Minibinder mutants against a CRISPR-associated protein

The site on this CRISPR-associated protein posed a problem of mixed chemistry. Leucines, prolines and aromatic rings lay among amides and charged groups, so a binder had to cover greasy surface without stranding polar atoms.

Target sequence: MAALYLLFSHDLTEQQKKEAYEKLEVVKIHYLPDNLKLLWSQIPPEASVIAEYIRPIKNWLEERVKEGDYIVIQGDFGATYQMVKWAFSKGLKPIYATTKRQVVESRNKEEVIIKRVFQHVRFRLYEED

Starting 63-residue binder: NELAYFAAMVNLMTRLLEVREDGGGPEEEAALRAQAKAFYDYLLANSDNEYIRFILDFYKEFL

Computed backbone of the complex, before any changes:
Amino acid sequence: MAALYLLFSHDLTEQQKKEAYEKLEVVKIHYLPDNLKLLWSQIPPEASVIAEYIRPIKNWLEERVKEGDYIVIQGDFGATYQMVKWAFSKGLKPIYATTKRQVVESRNKEEVIIKRVFQHVRFRLYEED
Amino acid sequence: NELAYFAAMVNLMTRLLEVREDGGGPEEEAALRAQAKAFYDYLLANSDNEYIRFILDFYKEFL
């Protein structure tokens, strides 16, 4: 039975949790401790090298993950690339959430407000080929 | 070297937060906090690495 880990700067929506339990059939969703979630979410754009700064996240995962577990990986492009490669090397199933943009009109008293809303579509496996 | 100190601080902070969440004993929590703070204080005083200092600013709330 598989678990789901999150390298993701946001909380999962209820729709995303439902998909994880029902379609991926995971038995548990593991969140990072808050300090590691913060580390993942705050990769500075000025840093030329990040591998050693995200190593504590990798170490935390290595003590817990099992072959066949899912891991959502979304964030800084460079950090994402490193962690997707690592996940494959550990026999994990790295995934990301796909969305589609919807334009929603709403009225706020005397104004029409147009905003973009991103609707979750599915989790998709990263591909190695 | 400061990268080793940074990694140690992050690891100790992680364990501190886990003990707090799991309801560990107050002696274990106090020891982890003291160790994490020692590395935090060293980095705050001695590091001029912008990324490390940025993370320290966020991490102080956990101590």
């Amino acid at each position: 039975m598989a678990a789901l880990y999150l390298l993701f700067s946001h909380d999962l929506t209820e729709q995303q949790k439902k998909e994880a339990y029902e379609k991926l059939e995971v038995v548990k969703i593991h969140y990072l401790p808050d300090n590691l979630k913060l580390l993942w979410s705050q990769i500075p754009p000025e840093a030329s090298v990040i591998a050693e700064y995200i190593r504590p996240i990798k170490n935390w995962l290595e003590e817990r993950v099992k072959e066949g577990d899912y891991i959502v990986i979304q964030g800084d492009f460079g950090a994402t690339y490193q962690m997707v490669k690592w996940a494959f090397s550990k026999g994990l199933k790295p995934i990301y959430a796909t969305t589609k943009r919807q334009v929603v009109e709403s009225r706020n008293k005397e104004e029409v407000i147009i905003k973009r809303v991103f609707q979750h579509v599915r989790f998709r496996l990263y591909e190695e080929d | 070297n400061e990268l080793a100190y940074f990694a140690a601080m992050v690891n100790l902070m992680t364990r501190l937060l886990e003990v707090r969440e799991d309801g560990g004993g107050p002696e274990e929590e106090a020891a982890l906090r003291a160790q994490a703070k020692a590395f935090y204080d060293y980095l705050l005083a001695n590091s001029d690495n912008e990324y490390i200092r940025f993370i320290l600013d966020f991490y102080k709330e956990f101590l």

All structures and binding effects described here were computed, not measured. At the start, binder helix 1 ran past target P33, N35 and P56, while helix 3 covered L38, L39, Q42 and Y53. Mutations always refer to the binder, and each mutant was made from and compared with the best design so far.

For L17→I, I52→R and F58→G, the takeaway was that predicted binding held steady. I17 kept the contact with target N35, and R52 gained a hydrogen bond to target Y53. Glycine gave up most of F58's packing on target L38 and Q42, and binder L3 and Y51 each lost a contact. Gains and losses may have cancelled, and the mutations were not kept.

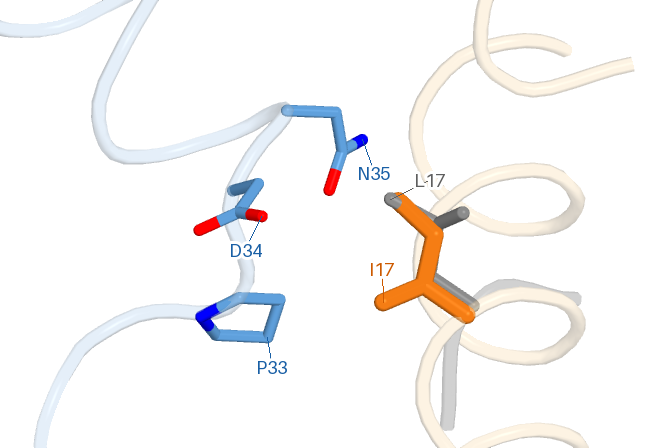
L17→I near target P33, D34 and N35, with the old side chain gray, the new one orange and target residues blue. Only one of the repeated predictions is pictured each time, with dashes for its possible hydrogen bonds; the text counts only contacts that most of the models share.

E21→A with E61→Q was expected to strengthen the complex. Neither position touched the target steadily before or after, so contacts did not explain the gain, though shedding two negative charges may have helped. This became the best design so far.

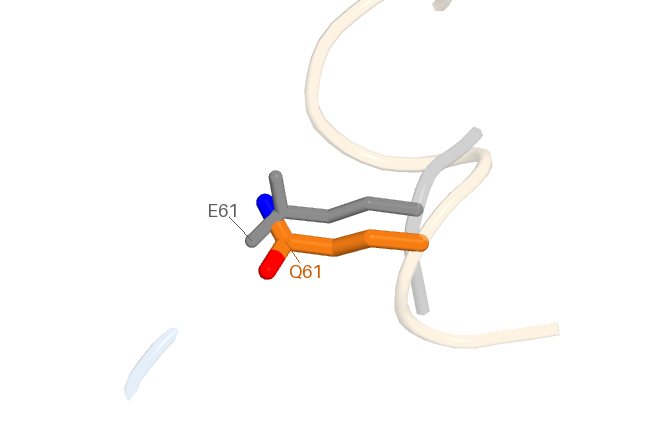
E61→Q, with no target residue near enough to draw.

The predicted effect of A7→M, T14→S and Y59→P was much weaker binding. The mutant could not be placed reliably on the target. T14 and Y59 had both hydrogen-bonded to target N35, while A7 only grazed P56. Serine lacks threonine's packing methyl, and proline could have distorted helix 3.

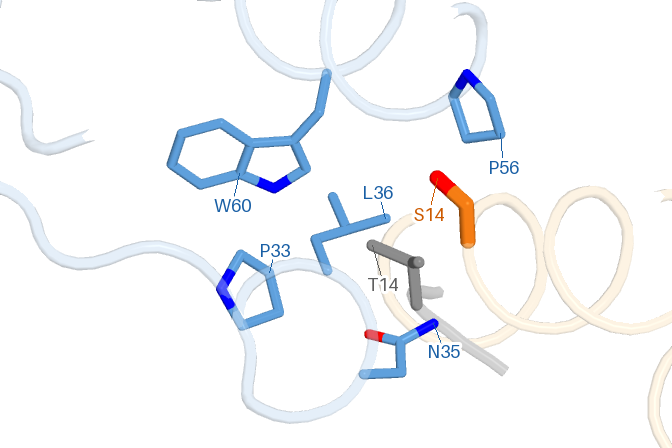
T14→S with target P33, N35, L36, P56 and W60.

The binder with M13→Y, E18→W and Y51→L was a far weaker predicted hit, with no dependable position on the target. M13 had rested on target N35, E18 had bonded to W60 and R64, and Y51 had covered L39, I43, P44 and Y53. Tryptophan could not replace E18's salt bridge, but any of the three changes might have been responsible.

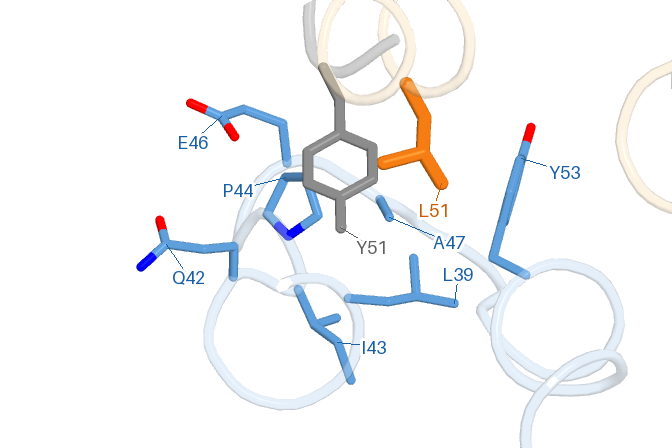
Y51→L with target L39, I43, P44 and Y53.

L3→R with I55→S read as a large loss in predicted affinity, and no trustworthy complex emerged. L3 had lain against target E52 and Y53, and I55 had brushed L38 and Q42. Both mutations made a greasy side chain polar, possibly costing buried surface.

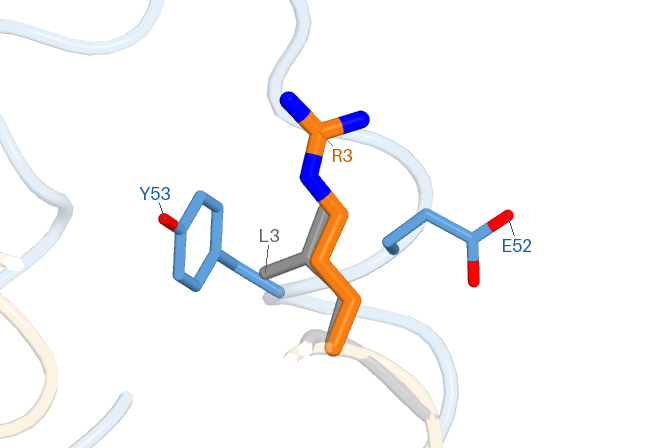
L3→R near target E52 and Y53, with the mutant laid onto the earlier design's pose.

With Y5→K, L17→S and F62→L, modelled binding came out weaker, and the binder's placement was uncertain. Y5 had made no lasting contact, but L17 and F62 had both covered target N35, with F62 also reaching D34. Smaller side chains may have left that patch exposed.

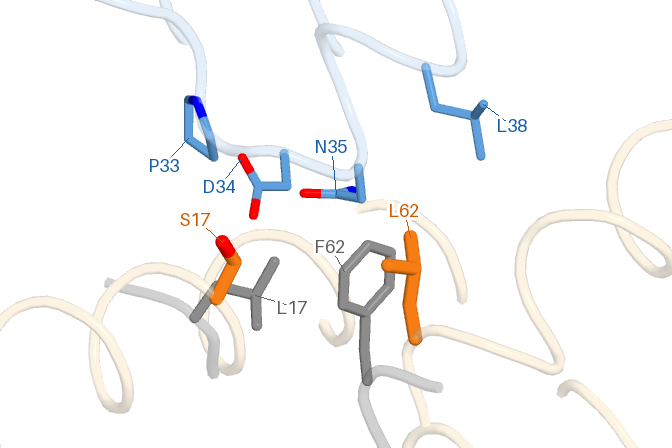
F62→L and L17→S with target P33, D34, N35 and L38.

For T14→M, Y51→M and Y59→Q, predicted binding deteriorated. The new contacts could not be read with confidence. Methionine lacks the hydroxyl that T14 offered target N35, and the other two mutations removed rings that had packed near target P44 and L38, so several losses may have combined.

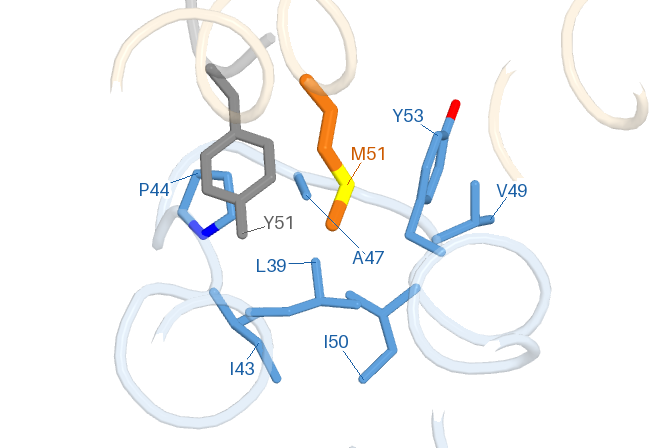
Y51→M with target L39, I43, P44 and Y53.

L17→K, E18→D and F54→Y were expected to weaken the complex, whose geometry was left unresolved. Lysine put a charge where leucine had touched target N35, and tyrosine added a hydroxyl to the ring that had lain on Q42. Aspartate kept E18's charge but may have been too short to reach target W60 and R64.

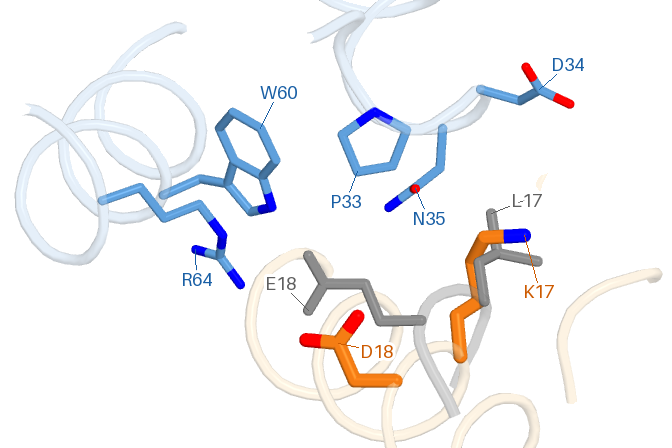
E18→D and L17→K with target N35, W60 and R64.

A7→M, T14→N and L17→H were predicted to make binding much weaker. No convincing arrangement was found. T14 and L17 had fitted around target P33, N35 and L36, and asparagine and histidine perhaps matched that surface poorly despite their capacity for hydrogen bonding.

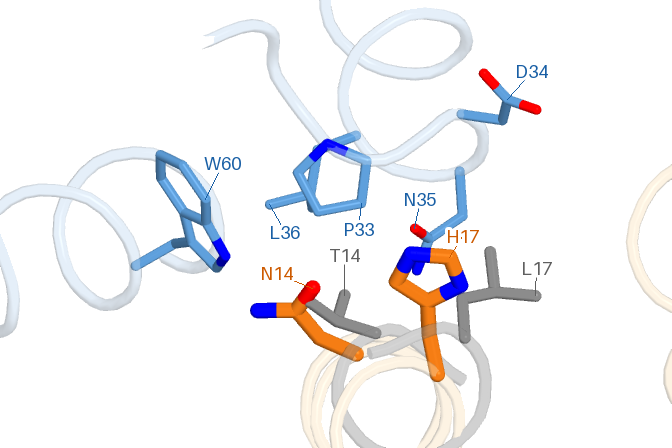
T14→N and L17→H with target P33, N35 and L36.

The binder with A7→M and Y59→A was a weaker predicted hit and had no reliable placement. Alanine could replace neither Y59's hydrogen bond to the target N35 backbone nor its packing on N35 and L38. That was a plausible cause, although M7 could not be excluded.

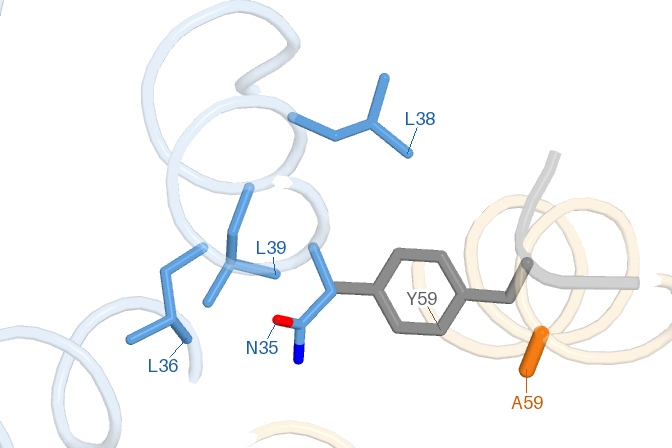
Y59→A with target N35, L36, L38 and L39.

A36→T, K37→L and F54→Q read as a gain in predicted affinity. Binder positions 36 and 37, in helix 2, made no steady target contact, and Q54 only skimmed target Q42, where phenylalanine had packed. The contacts offered no explanation for the improvement. All three mutations were carried forward.

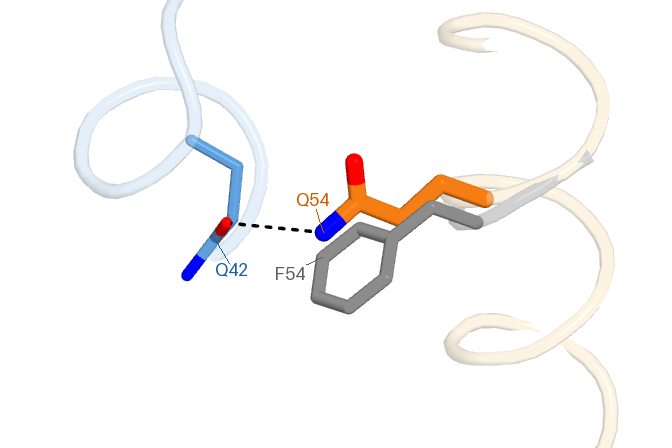
F54→Q beside target Q42.

With N49→Q and F58→V, computed binding came out stronger. The loop residue lost its hydrogen bond to target Y53, and valine kept L38 but not Q42. Binder L3 and Y51 also lost some packing. However, binder E50 no longer sat close to target E46, which may have eased repulsion between the two acids. Both mutations were kept.

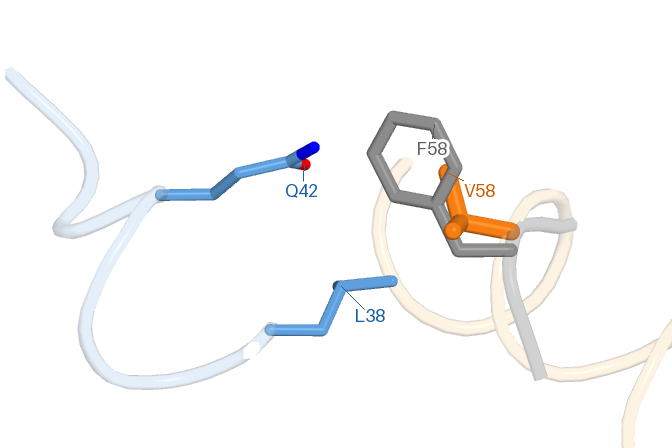
F58→V with target L38 and Q42.

For L3→R with R53→Q, predicted binding deteriorated sharply. R3 packed on target E52 as leucine had, and binder position 53 stayed off the interface. The close approach of binder E50 to target E46 returned, a possible contributor that hardly accounted for so large a drop.

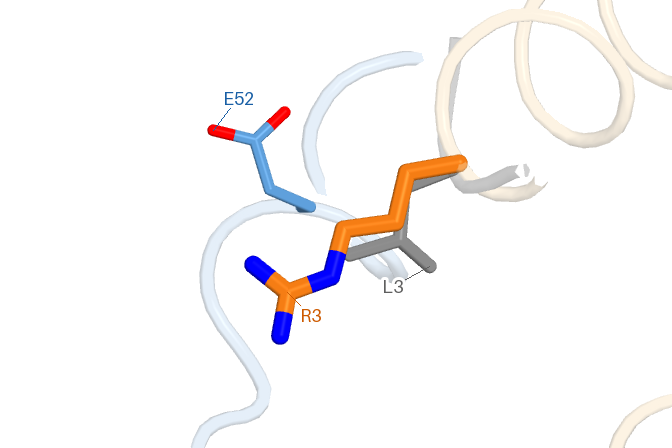
L3→R beside target E52.

A7→F, Y51→V and Q54→H were expected to strengthen the complex. Where alanine had grazed target P56, F7 spread over E52, R55 and P56. V51 retained target P44 and Y53 but lost A47. H54 packed on target Q42 and P44 and hydrogen-bonded to the Q42 backbone. Binder Q49 bonded to target Y53, while F6, T14 and E18 each lost a contact. The added packing probably outweighed the losses, though no mutation could be credited alone. This became the best design so far.

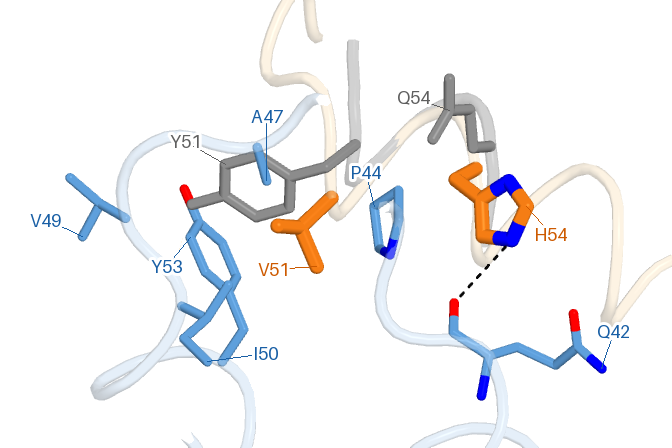
Y51→V and Q54→H with target Q42, P44, A47 and Y53, the old binder laid onto the new pose.

The predicted effect of A34→S, H54→Q and F62→L was weaker binding. S34 stayed clear of the target, and L62 touched the same target residues as phenylalanine. Q54 traded histidine's hold on target Q42 for a hydrogen bond to E46, possibly a poor exchange.

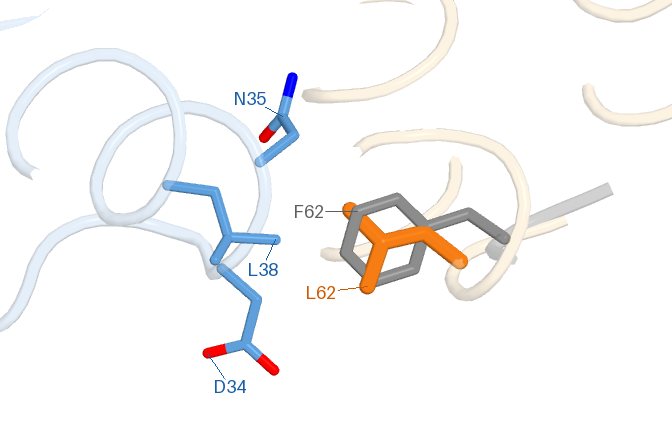
F62→L with target D34, N35 and L38.

The binder with N1→S and L17→S was a weaker predicted hit. Position 1 made no steady contact either way. S17 gained a hydrogen bond to target N35 but lost leucine's packing on D34 and N35, suggesting that nonpolar cover mattered more here than the extra bond.

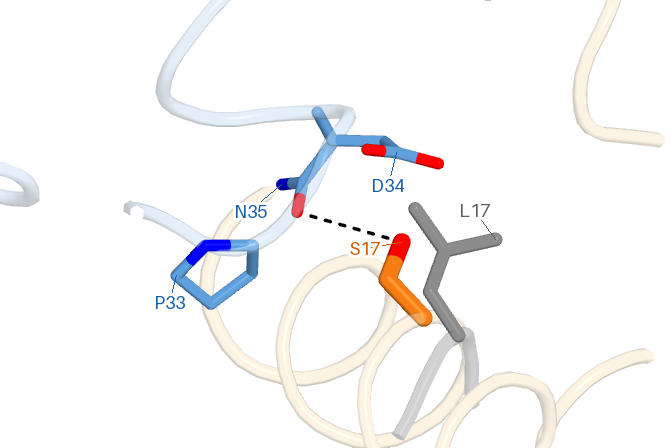
L17→S with target P33, D34 and N35.

L3→R, H54→Q and I55→S amounted to a large loss in computed affinity. R3 formed a salt bridge with target E52 but left Y53, Q54 let go of Q42, and S55 lost isoleucine's contact with L39. The new charge pair apparently could not make up for the missing packing.

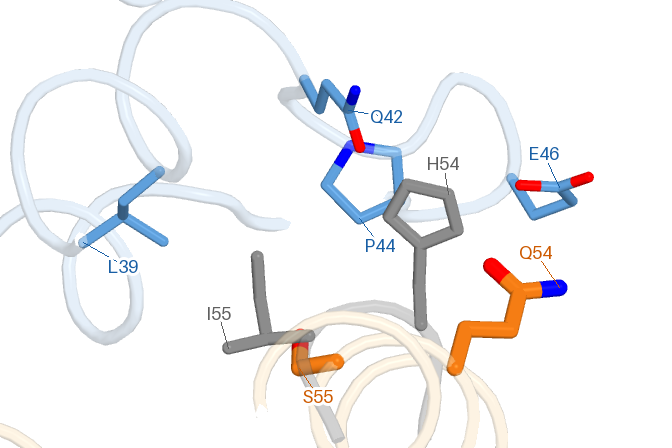
H54→Q and I55→S with target L39, Q42, P44 and E46.

With F6→M and V58→P, modelled binding came out weaker. M6 lost the ring's contact with target Y53, and P58 kept L38 but not Q42. Binder Q49 and I52 also lost their contacts with Y53. Proline cannot donate a helical backbone hydrogen bond and may have disturbed helix 3.

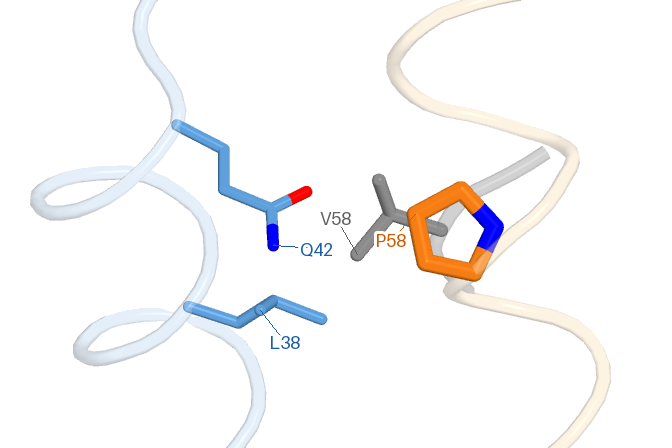
V58→P with target L38 and Q42.

For L3→R, V10→N and H54→Q, predicted binding deteriorated steeply. The binder shifted on the target. R3 paired with target E52 without packing there, N10 kept P56 but lost the backbone hydrogen bond to N35, and Q54 lost Q42. Binder F7 came off target R55 and P56, and F6 off Y53, suggesting that helix 1 had been unseated.

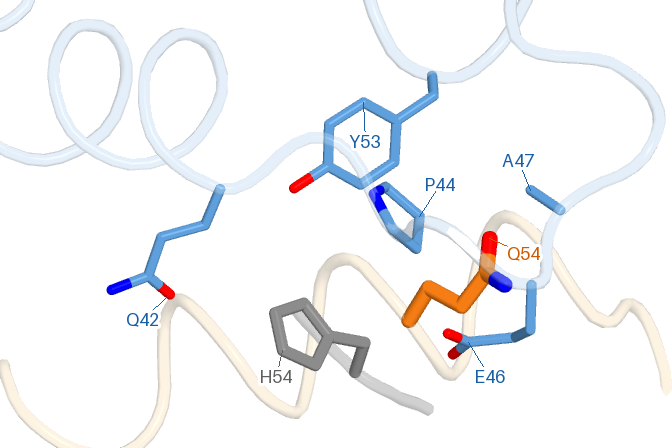
H54→Q with target Q42, P44, E46, A47 and Y53.

The best design overall was the one that introduced F7, V51 and H54, and it also carried A21, T36, L37, Q49, V58 and Q61. It was predicted to bind far better than the start, with a confidently modelled interface.

Final sequence: NELAYFFAMVNLMTRLLEVRADGGGPEEEAALRAQTLAFYDYLLANSDQEVIRHILDVYKQFL

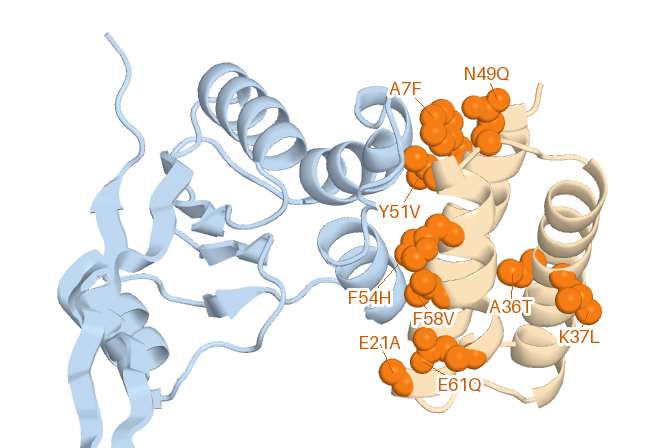
The final complex, target pale blue and binder pale orange, with side chains that differ from the start shown as orange spheres.

Since mutations always came in groups, the preferences of single positions remained inferences. The predictions favored surrounding target N35 with hydrogen bonds from binder T14 and Y59 and nonpolar cover from M13, F62 and a leucine or isoleucine at 17. Around target E52, Y53 and P56 they favored hydrophobic binder residues L3, F6, F7 and V10. In helix 3 they favored I55 on target L39 and histidine at 54 against the Q42 backbone, while valine sufficed at 51 and 58. They disfavored proline in helix 3, polar replacements at 10, 17 or 55, and possibly an acid crowding target E46. Every mutant with arginine at binder position 3 was predicted to bind far worse, even when it made a salt bridge.